Designing a minibinder against a Parabacteroides nucleotidyltransferase family protein

The target, a nucleotidyltransferase family protein from Parabacteroides, has the sequence: MYIQQAIRKDVNRFTTICREHGIKTLYAFGSSVTDQFNPETSDIDLLVEMEDMEPMERGEKLLSLWDKLEAFFHRKVDLLTQKATTNPFLLQSINVTKLLLYDNQRKKVLI

The 64-residue binder starts as: NNKYSLEELEELLRKILERIERLLESMKKNAGSGEFSWVEISLLIELIPLFMVAVKEFEEQEEQ

This is the structural model for those sequences.
């Protein structure tokens, strides 16, 4: 699976990115976790849960995280938050496909 | 209590607008191909409130 292999090539860098941005969890979902992923053309779909913080700090960290993840994966990333993901059909699709990549309680990548 | 300078707030606003512009271009491309997705709608739902928070902070600091 592409996303797991990409992270394993530089686990320390990926872990540092996650630790520096105040996130509780990071998931991959959709085509990013299936055999339908095309390394030449596919975007990476991620779902993040941020720690509680001031709105401006949250916004700054979310944008910085987004830039760093695109740099890490060398491609477009669609970075969703749970708060902004309100469509019930999308939520269902995420929940059946999601793969946990990072959990702050363990402070490490879980793949 | 001003954690962010006006210059930092302007840069944040510029980054948010850049993300919105990329997203709108993607939505325009996908509408032409019939591949409209709820992922793109959800990204707008995240970005628009973020932009409004940054605008409010910018306006509050200008009045100081």
């Amino acid at each position: 699976m592409y996303i797991q292999q990409a992270i394993r090539k530089d686990v320390n860098r990926f872990t540092t990115i996650c630790r520096e941005h105040g996130i509780k969890t990071l998931y991959a979902f959709g085509s990013s976790v299936t055999d339908q992923f095309n390394p030449e053309t596919s975007d990476i779909d991620l779902l993040v849960e941020m720690e509680d913080m001031e709105p401006m700090e949250r916004g700054e960290k979310l944008l910085s995280l987004w830039d760093k993840l695109e740099a890490f994966f060398h491609r477009k990333v669609d970075l969703l938050t749970q708060k902004a993901t309100t469509n019930p059909f999308l939520l269902q699709s995420i929940n059946v496909t999601k793969l946990l990549l990072y959990d702050n309680q363990r402070k490490k990548v879980l793949i | 209590n001003n954690k962010y300078s006006l210059e930092e707030l302007e840069e944040l606003l510029r980054k948010i607008l850049e993300r919105i512009e990329r997203l709108l271009e993607s939505m325009k491309k996908n509408a032409g191909s019939g591949e409209f997705s709820w992922v793109e709608i959800s990204l707008l739902i995240e970005l628009i409130p973020l932009f409004m928070v940054a605008v409010k902070e910018f306006e509050e600091q200008e009045e100081q």

The site includes the target's helical stretch from Pro55 to Glu70, its strand from Asp78 to Thr81, and a patch from Ala84 to Leu90. The binder meets it with two helices and a short loop. All structures and binding effects here are computed, not measured, and may be mistaken. Each round mutates the best design so far and is compared with it.

What do p.Arg19Gln in the first helix and p.Leu47Ile in the second do? Predicted binding is greatly reduced, and both are dropped. Both positions still touch the target's Trp66, but neutral Gln19 loses arginine's salt bridges to the target's Asp67 and Glu70. Lost charge pairing is a plausible cause, though isoleucine's different branching may matter too.

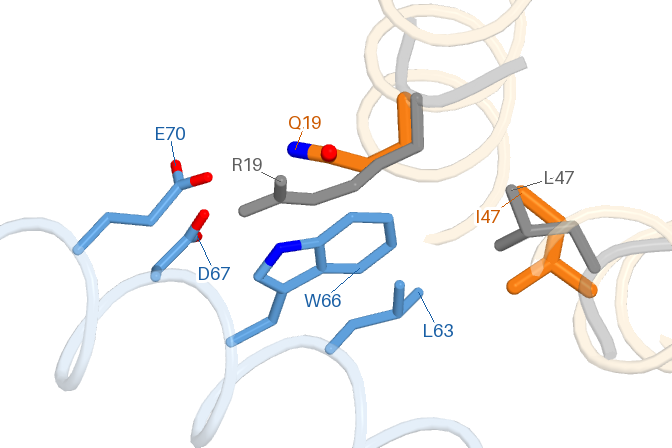
p.Arg19Gln and p.Leu47Ile near target Trp66, Asp67 and Glu70, with old side chains gray, new ones orange and target residues blue. Here and below, any dashes link polar atoms that lie close in one sampled model; only those that persist from model to model count as bonds in the text.

What about p.Glu46Asp and p.Leu50Val, both in the second helix? This is expected to be a weaker binder and is set aside. Asp46 still hydrogen-bonds to the target's Thr81 but gives up the salt bridge to its Arg58 and contact with its Leu62. Val50 keeps target Gly59 and loses Leu63. Both side chains may be too short.

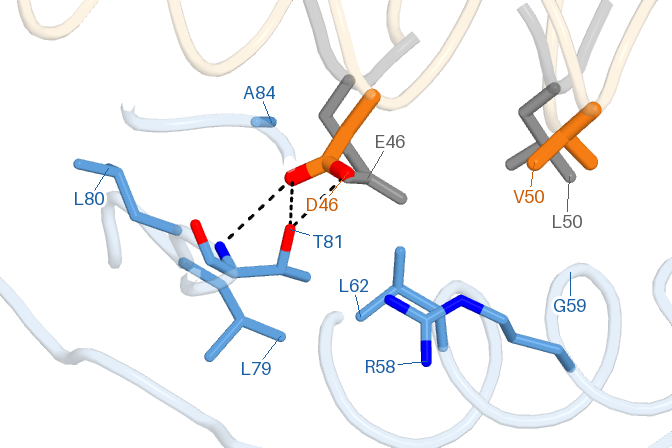
p.Glu46Asp and p.Leu50Val near target Arg58, Gly59, Leu62 and Thr81.

How does the binder respond to p.Tyr4Met in the loop and p.Trp38His in the second helix? Predicted binding is essentially unchanged, so neither is kept. Met4 lies against the target's Met56 and Glu60 without tyrosine's hydrogen bond to Glu60. His38 retains contact with target Asn87 and Leu90 and adds a hydrogen bond to Asn87, so gain and loss may offset each other.

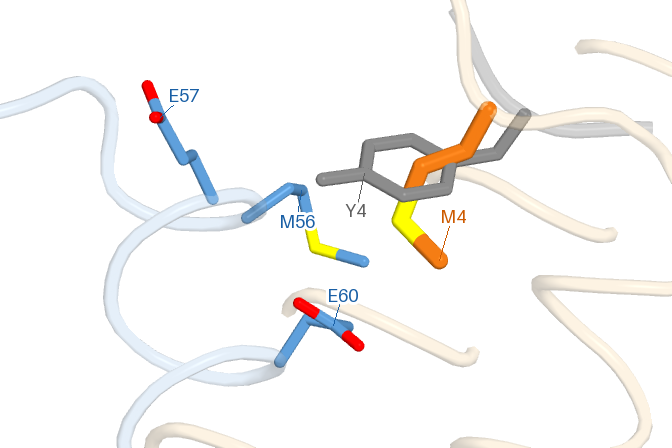
p.Tyr4Met beside target Met56, Glu57 and Glu60.

What follows from p.Lys15Arg and p.Arg19Asn in the first helix? Predicted binding falls sharply, and the pair is discarded. Arg15 reaches the target's Leu63 and forms a salt bridge with its Asp67, which lysine only grazed. Asn19, like Gln19 earlier, keeps target Trp66 but loses both salt bridges. A positive charge one turn away apparently cannot stand in for Arg19.

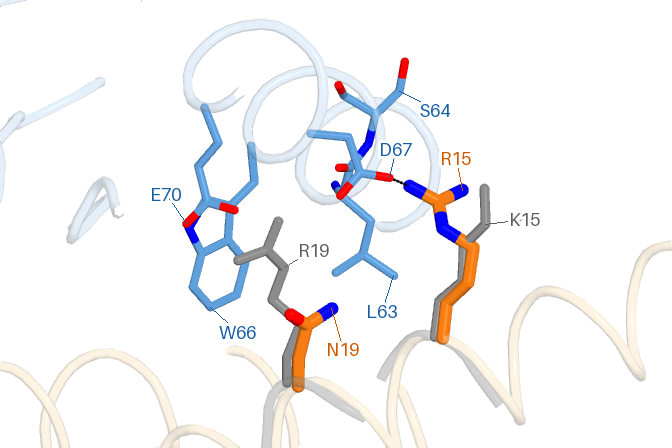
p.Lys15Arg and p.Arg19Asn near target Leu63, Trp66, Asp67 and Glu70.

What happens with p.Glu40Gln and p.Ser42Thr in the second helix? Predicted binding is improved, and this becomes the best design so far. Serine only brushed the target, whereas Thr42, with its extra methyl group, settles against target Leu80, Ala84 and Thr85. Position 40 has no lasting contact either way. Better packing is a plausible explanation, but removing a negative charge could also contribute.

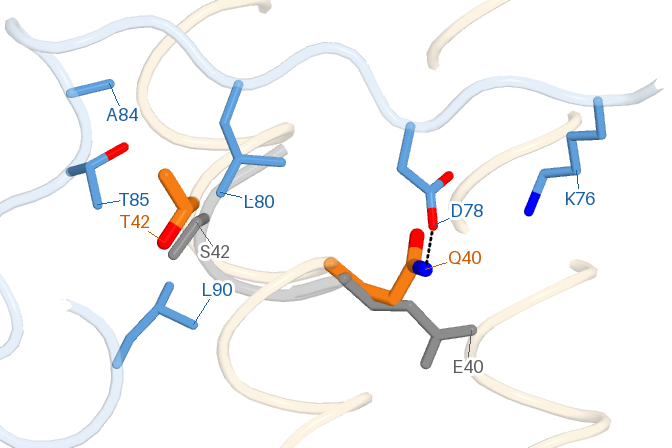
p.Glu40Gln and p.Ser42Thr with target Asp78, Leu80, Ala84 and Thr85.

Do p.Trp38Leu and p.Val53Ile, also in the second helix, make a difference? Predicted binding stays about level, and neither is adopted. Leu38 meets the target's Asn87 and Leu90 as tryptophan did, suggesting that a large ring is unnecessary. Ile53 keeps target Met56 but loses Pro55.

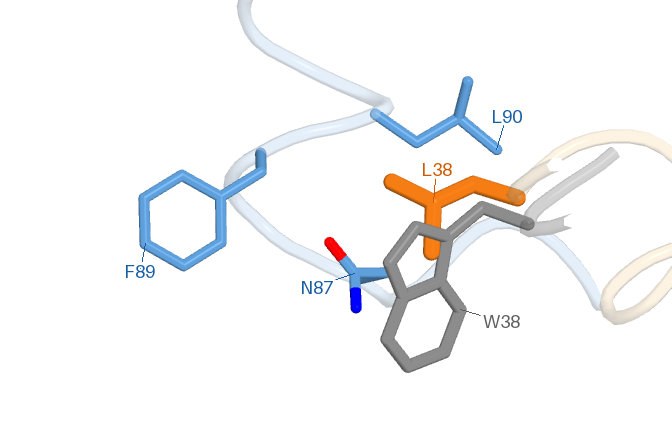
p.Trp38Leu beside target Asn87, Phe89 and Leu90.

How do p.Lys15His in the first helix and p.Val39Ile in the second fare? The expected binding is much the same, so both are left behind. Lys15 by now forms a salt bridge with the target's Asp67; histidine substitutes a hydrogen bond and touches target Leu63. Ile39 adds target Phe29 and Leu80 to its Asp78 contact, with no evident net benefit.

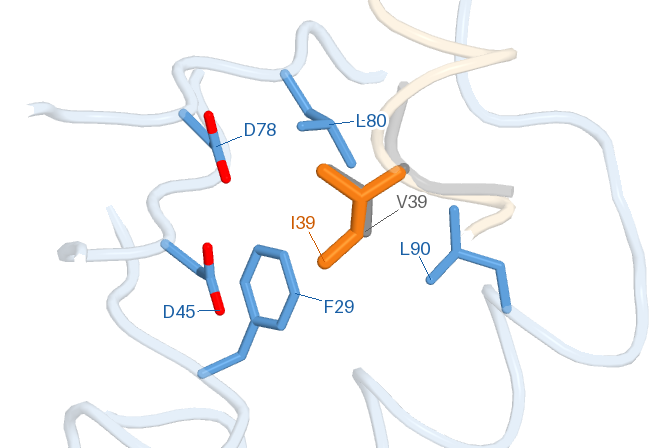
p.Val39Ile near target Phe29, Asp78 and Leu80.

What if p.Trp38Leu is paired with p.Ala54Ile, further along the second helix? The result is expected to be a stronger binder, and both are carried forward. Leu38 again keeps the target's Asn87 and Leu90, while Ile54 rests on target Met56, which alanine scarcely reached. Since Leu38 brought no gain in its earlier pairing, this hydrophobic contact is the likelier contributor, although it is not tested alone.

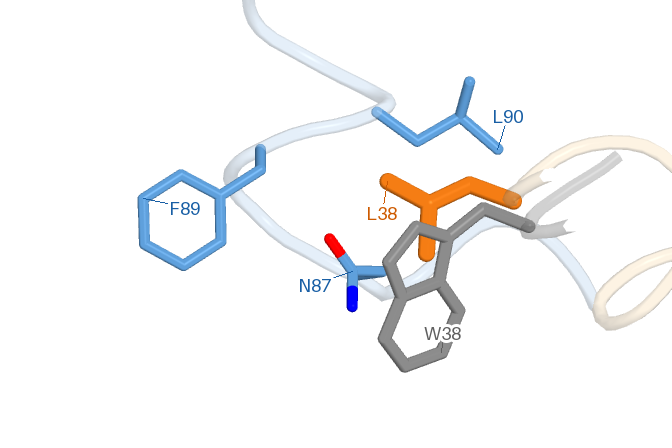
p.Trp38Leu with target Asn87, Phe89 and Leu90.

What comes of p.Arg22Glu in the first helix together with p.Ile54Val? Predicted binding hardly moves, and the best design so far stands. Glu22 loses the salt bridge to the target's Glu70, while Val54 still reaches target Met56. That salt bridge seems dispensable, perhaps because Arg19 also pairs with Glu70.

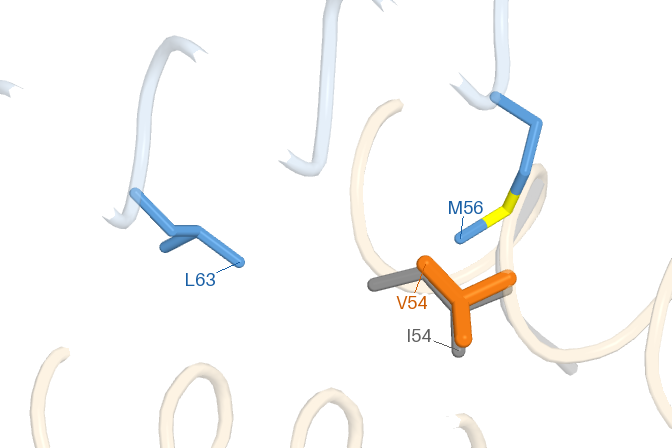
p.Ile54Val near target Met56 and Leu63.

What is the effect of p.Leu9Ile in the first helix and p.Leu38Lys in the second? Predicted binding is improved, and both are retained. Ile9 largely withdraws from the target's Met56. Lys38 trades target Asn87 for Phe89 and keeps Leu90, while the binder's Ile45 comes against target Ala84. Lysine's long carbon chain can cover hydrophobic groups while leaving its charge in water, but the contacts do not settle which mutation helps.

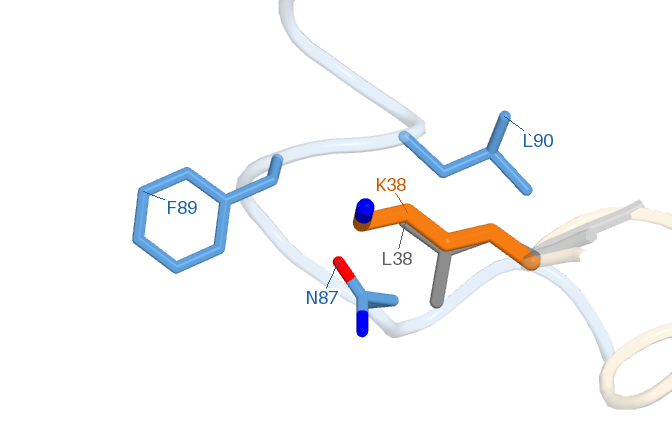
p.Leu38Lys beside target Asn87, Phe89 and Leu90.

How does p.Lys15His do alongside p.Glu63Arg, near the end of the second helix? Predicted binding is about unchanged, and neither is taken up. His15 keeps the target's Leu63 and replaces the salt bridge to its Asp67 with a hydrogen bond. The binder's position 63 has no stable target contact with either charge.

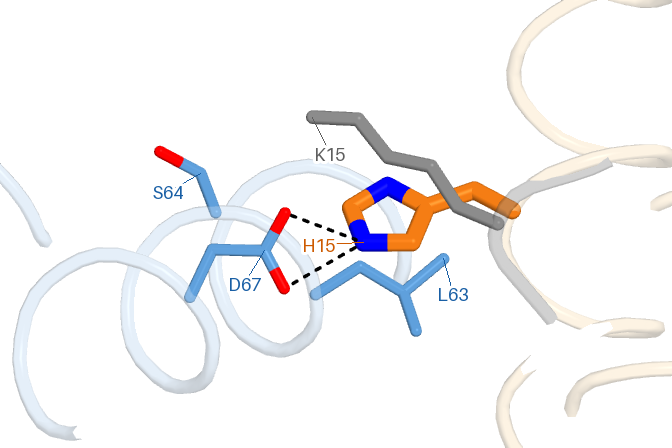
p.Lys15His near target Leu63, Ser64 and Asp67.

Where do p.Leu12Val in the first helix and p.Glu46Tyr in the second lead? Predicted binding is reduced, so they go no further. Val12 adds the target's Met56 and Gly59 to its Glu60 contact. Tyr46 hydrogen-bonds to target Arg58 but loses Leu80 and the hydrogen bond to the Thr81 backbone, and the binder's Lys15 loses its salt bridge. Taken with Asp46, this suggests that glutamate's size and charge suit the spot, though both replacements came with another mutation.

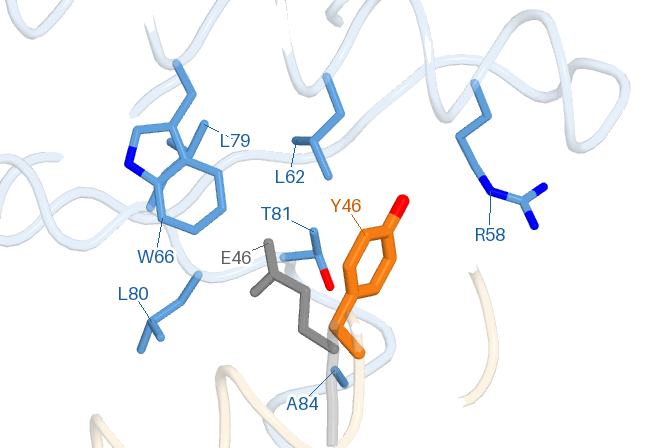
p.Glu46Tyr near target Arg58, Leu62, Leu80 and Thr81.

Does p.Lys15His behave differently with p.Phe58Tyr in the second helix? Predicted binding remains similar, and the pair is not kept. His15 again exchanges the salt bridge to the target's Asp67 for a hydrogen bond. The binder's position 58 makes no persistent target contact, with or without the hydroxyl.

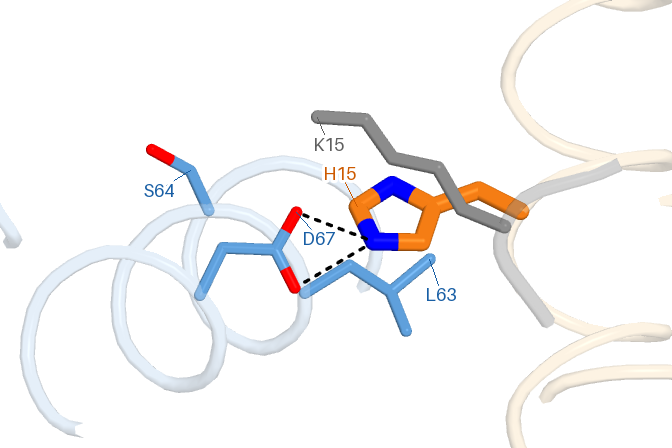
p.Lys15His with target Leu63, Ser64 and Asp67.

And p.Lys15His with p.Asn30Lys, both in the first helix? There is no clear change in predicted binding, so the best design so far stays. Neither residue at position 30 engages the target steadily, and His15 meets target Leu63 and Asp67 as before. Position 15 seems to manage without a full positive charge.

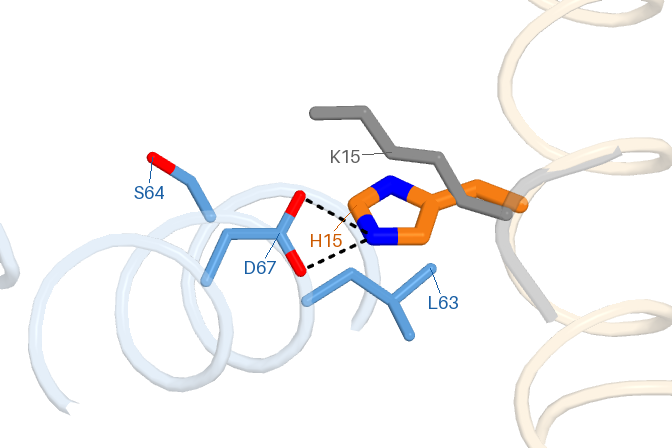
p.Lys15His beside target Leu63, Ser64 and Asp67.

What do p.Arg22Tyr in the first helix and p.Thr42Trp in the second bring? A weaker binder is expected, and both are rejected. Tyr22 swaps the salt bridge with the target's Glu70 for contact with its Lys76. Trp42 keeps target Ala84 but leaves Leu80 and Thr85 for Asn87 and Leu90, and the binder's Lys38 and Ile45 each lose contact. Because losing the Arg22 salt bridge was tolerated earlier, crowding by tryptophan is the likelier cause.

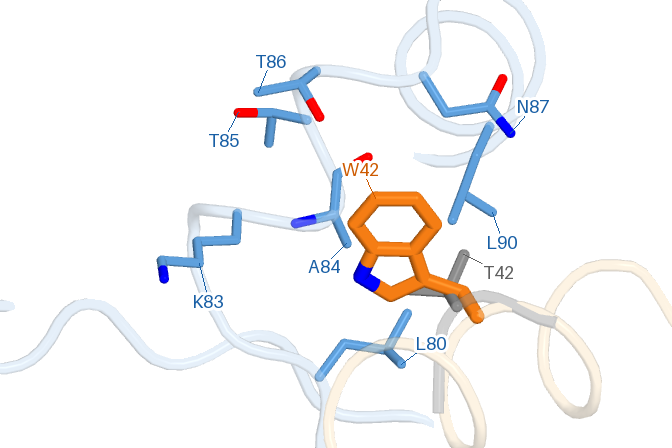
p.Thr42Trp among target Leu80, Ala84, Thr85, Asn87 and Leu90.

How do p.Ile45Val and p.Leu47Phe in the second helix turn out? Predicted binding is greatly reduced, and neither is kept. The shorter Val45 loses the target's Ala84, while Phe47 still touches its Trp66. These contacts alone hardly explain so large a drop. Since the design with Ile47 also fared very poorly, leucine's shape may matter here.

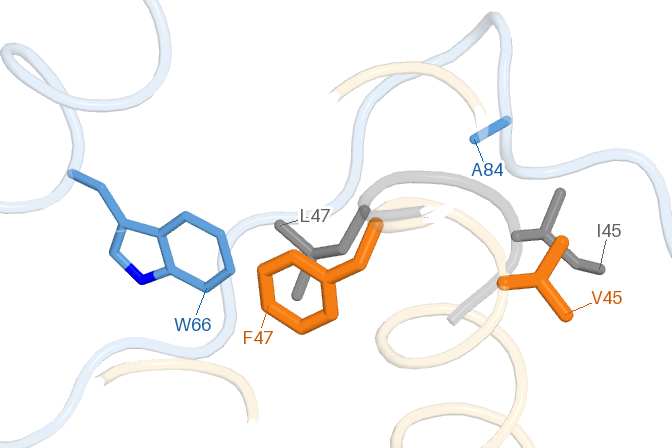
p.Ile45Val and p.Leu47Phe near target Trp66 and Ala84.

The best design overall carries p.Leu9Ile, p.Trp38Lys, p.Glu40Gln, p.Ser42Thr and p.Ala54Ile. It is expected to be a far stronger binder than the start, and its interface is modelled with confidence.

Its sequence is: NNKYSLEEIEELLRKILERIERLLESMKKNAGSGEFSKVQITLLIELIPLFMVIVKEFEEQEEQ

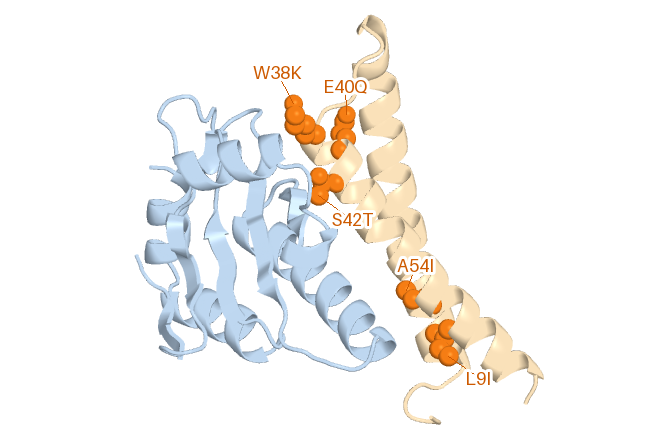
The final complex, with the target pale blue, the binder pale orange and side chains that differ from the start as orange spheres.

For this target, the predictions favor a hydrophobic binder face with well-placed charges. The binder's Ile16, Leu43, Leu47 and Leu50 cover the target's Leu63 and Trp66, and its Tyr4, Val53 and Glu57 surround target Met56. A long, positive Arg19 pairs with target Asp67 and Glu70, while Glu46 hydrogen-bonds to the target's Thr81 backbone. Compact Thr42 fits against target Leu80, Ala84 and Thr85, with Ile45 alongside. Lysine suits binder position 38, and isoleucine or valine suits 54, although its Met56 contact is not a steady feature of the final model. Binder position 15 accepts lysine or histidine opposite target Asp67.

The predictions argue against neutral amides at binder position 19, aspartate or tyrosine at 46, a bulky ring at 42, isoleucine or phenylalanine at 47, and shorter side chains at 45 and 50. Every mutation was tried in a pair, so each single-position preference remains an inference.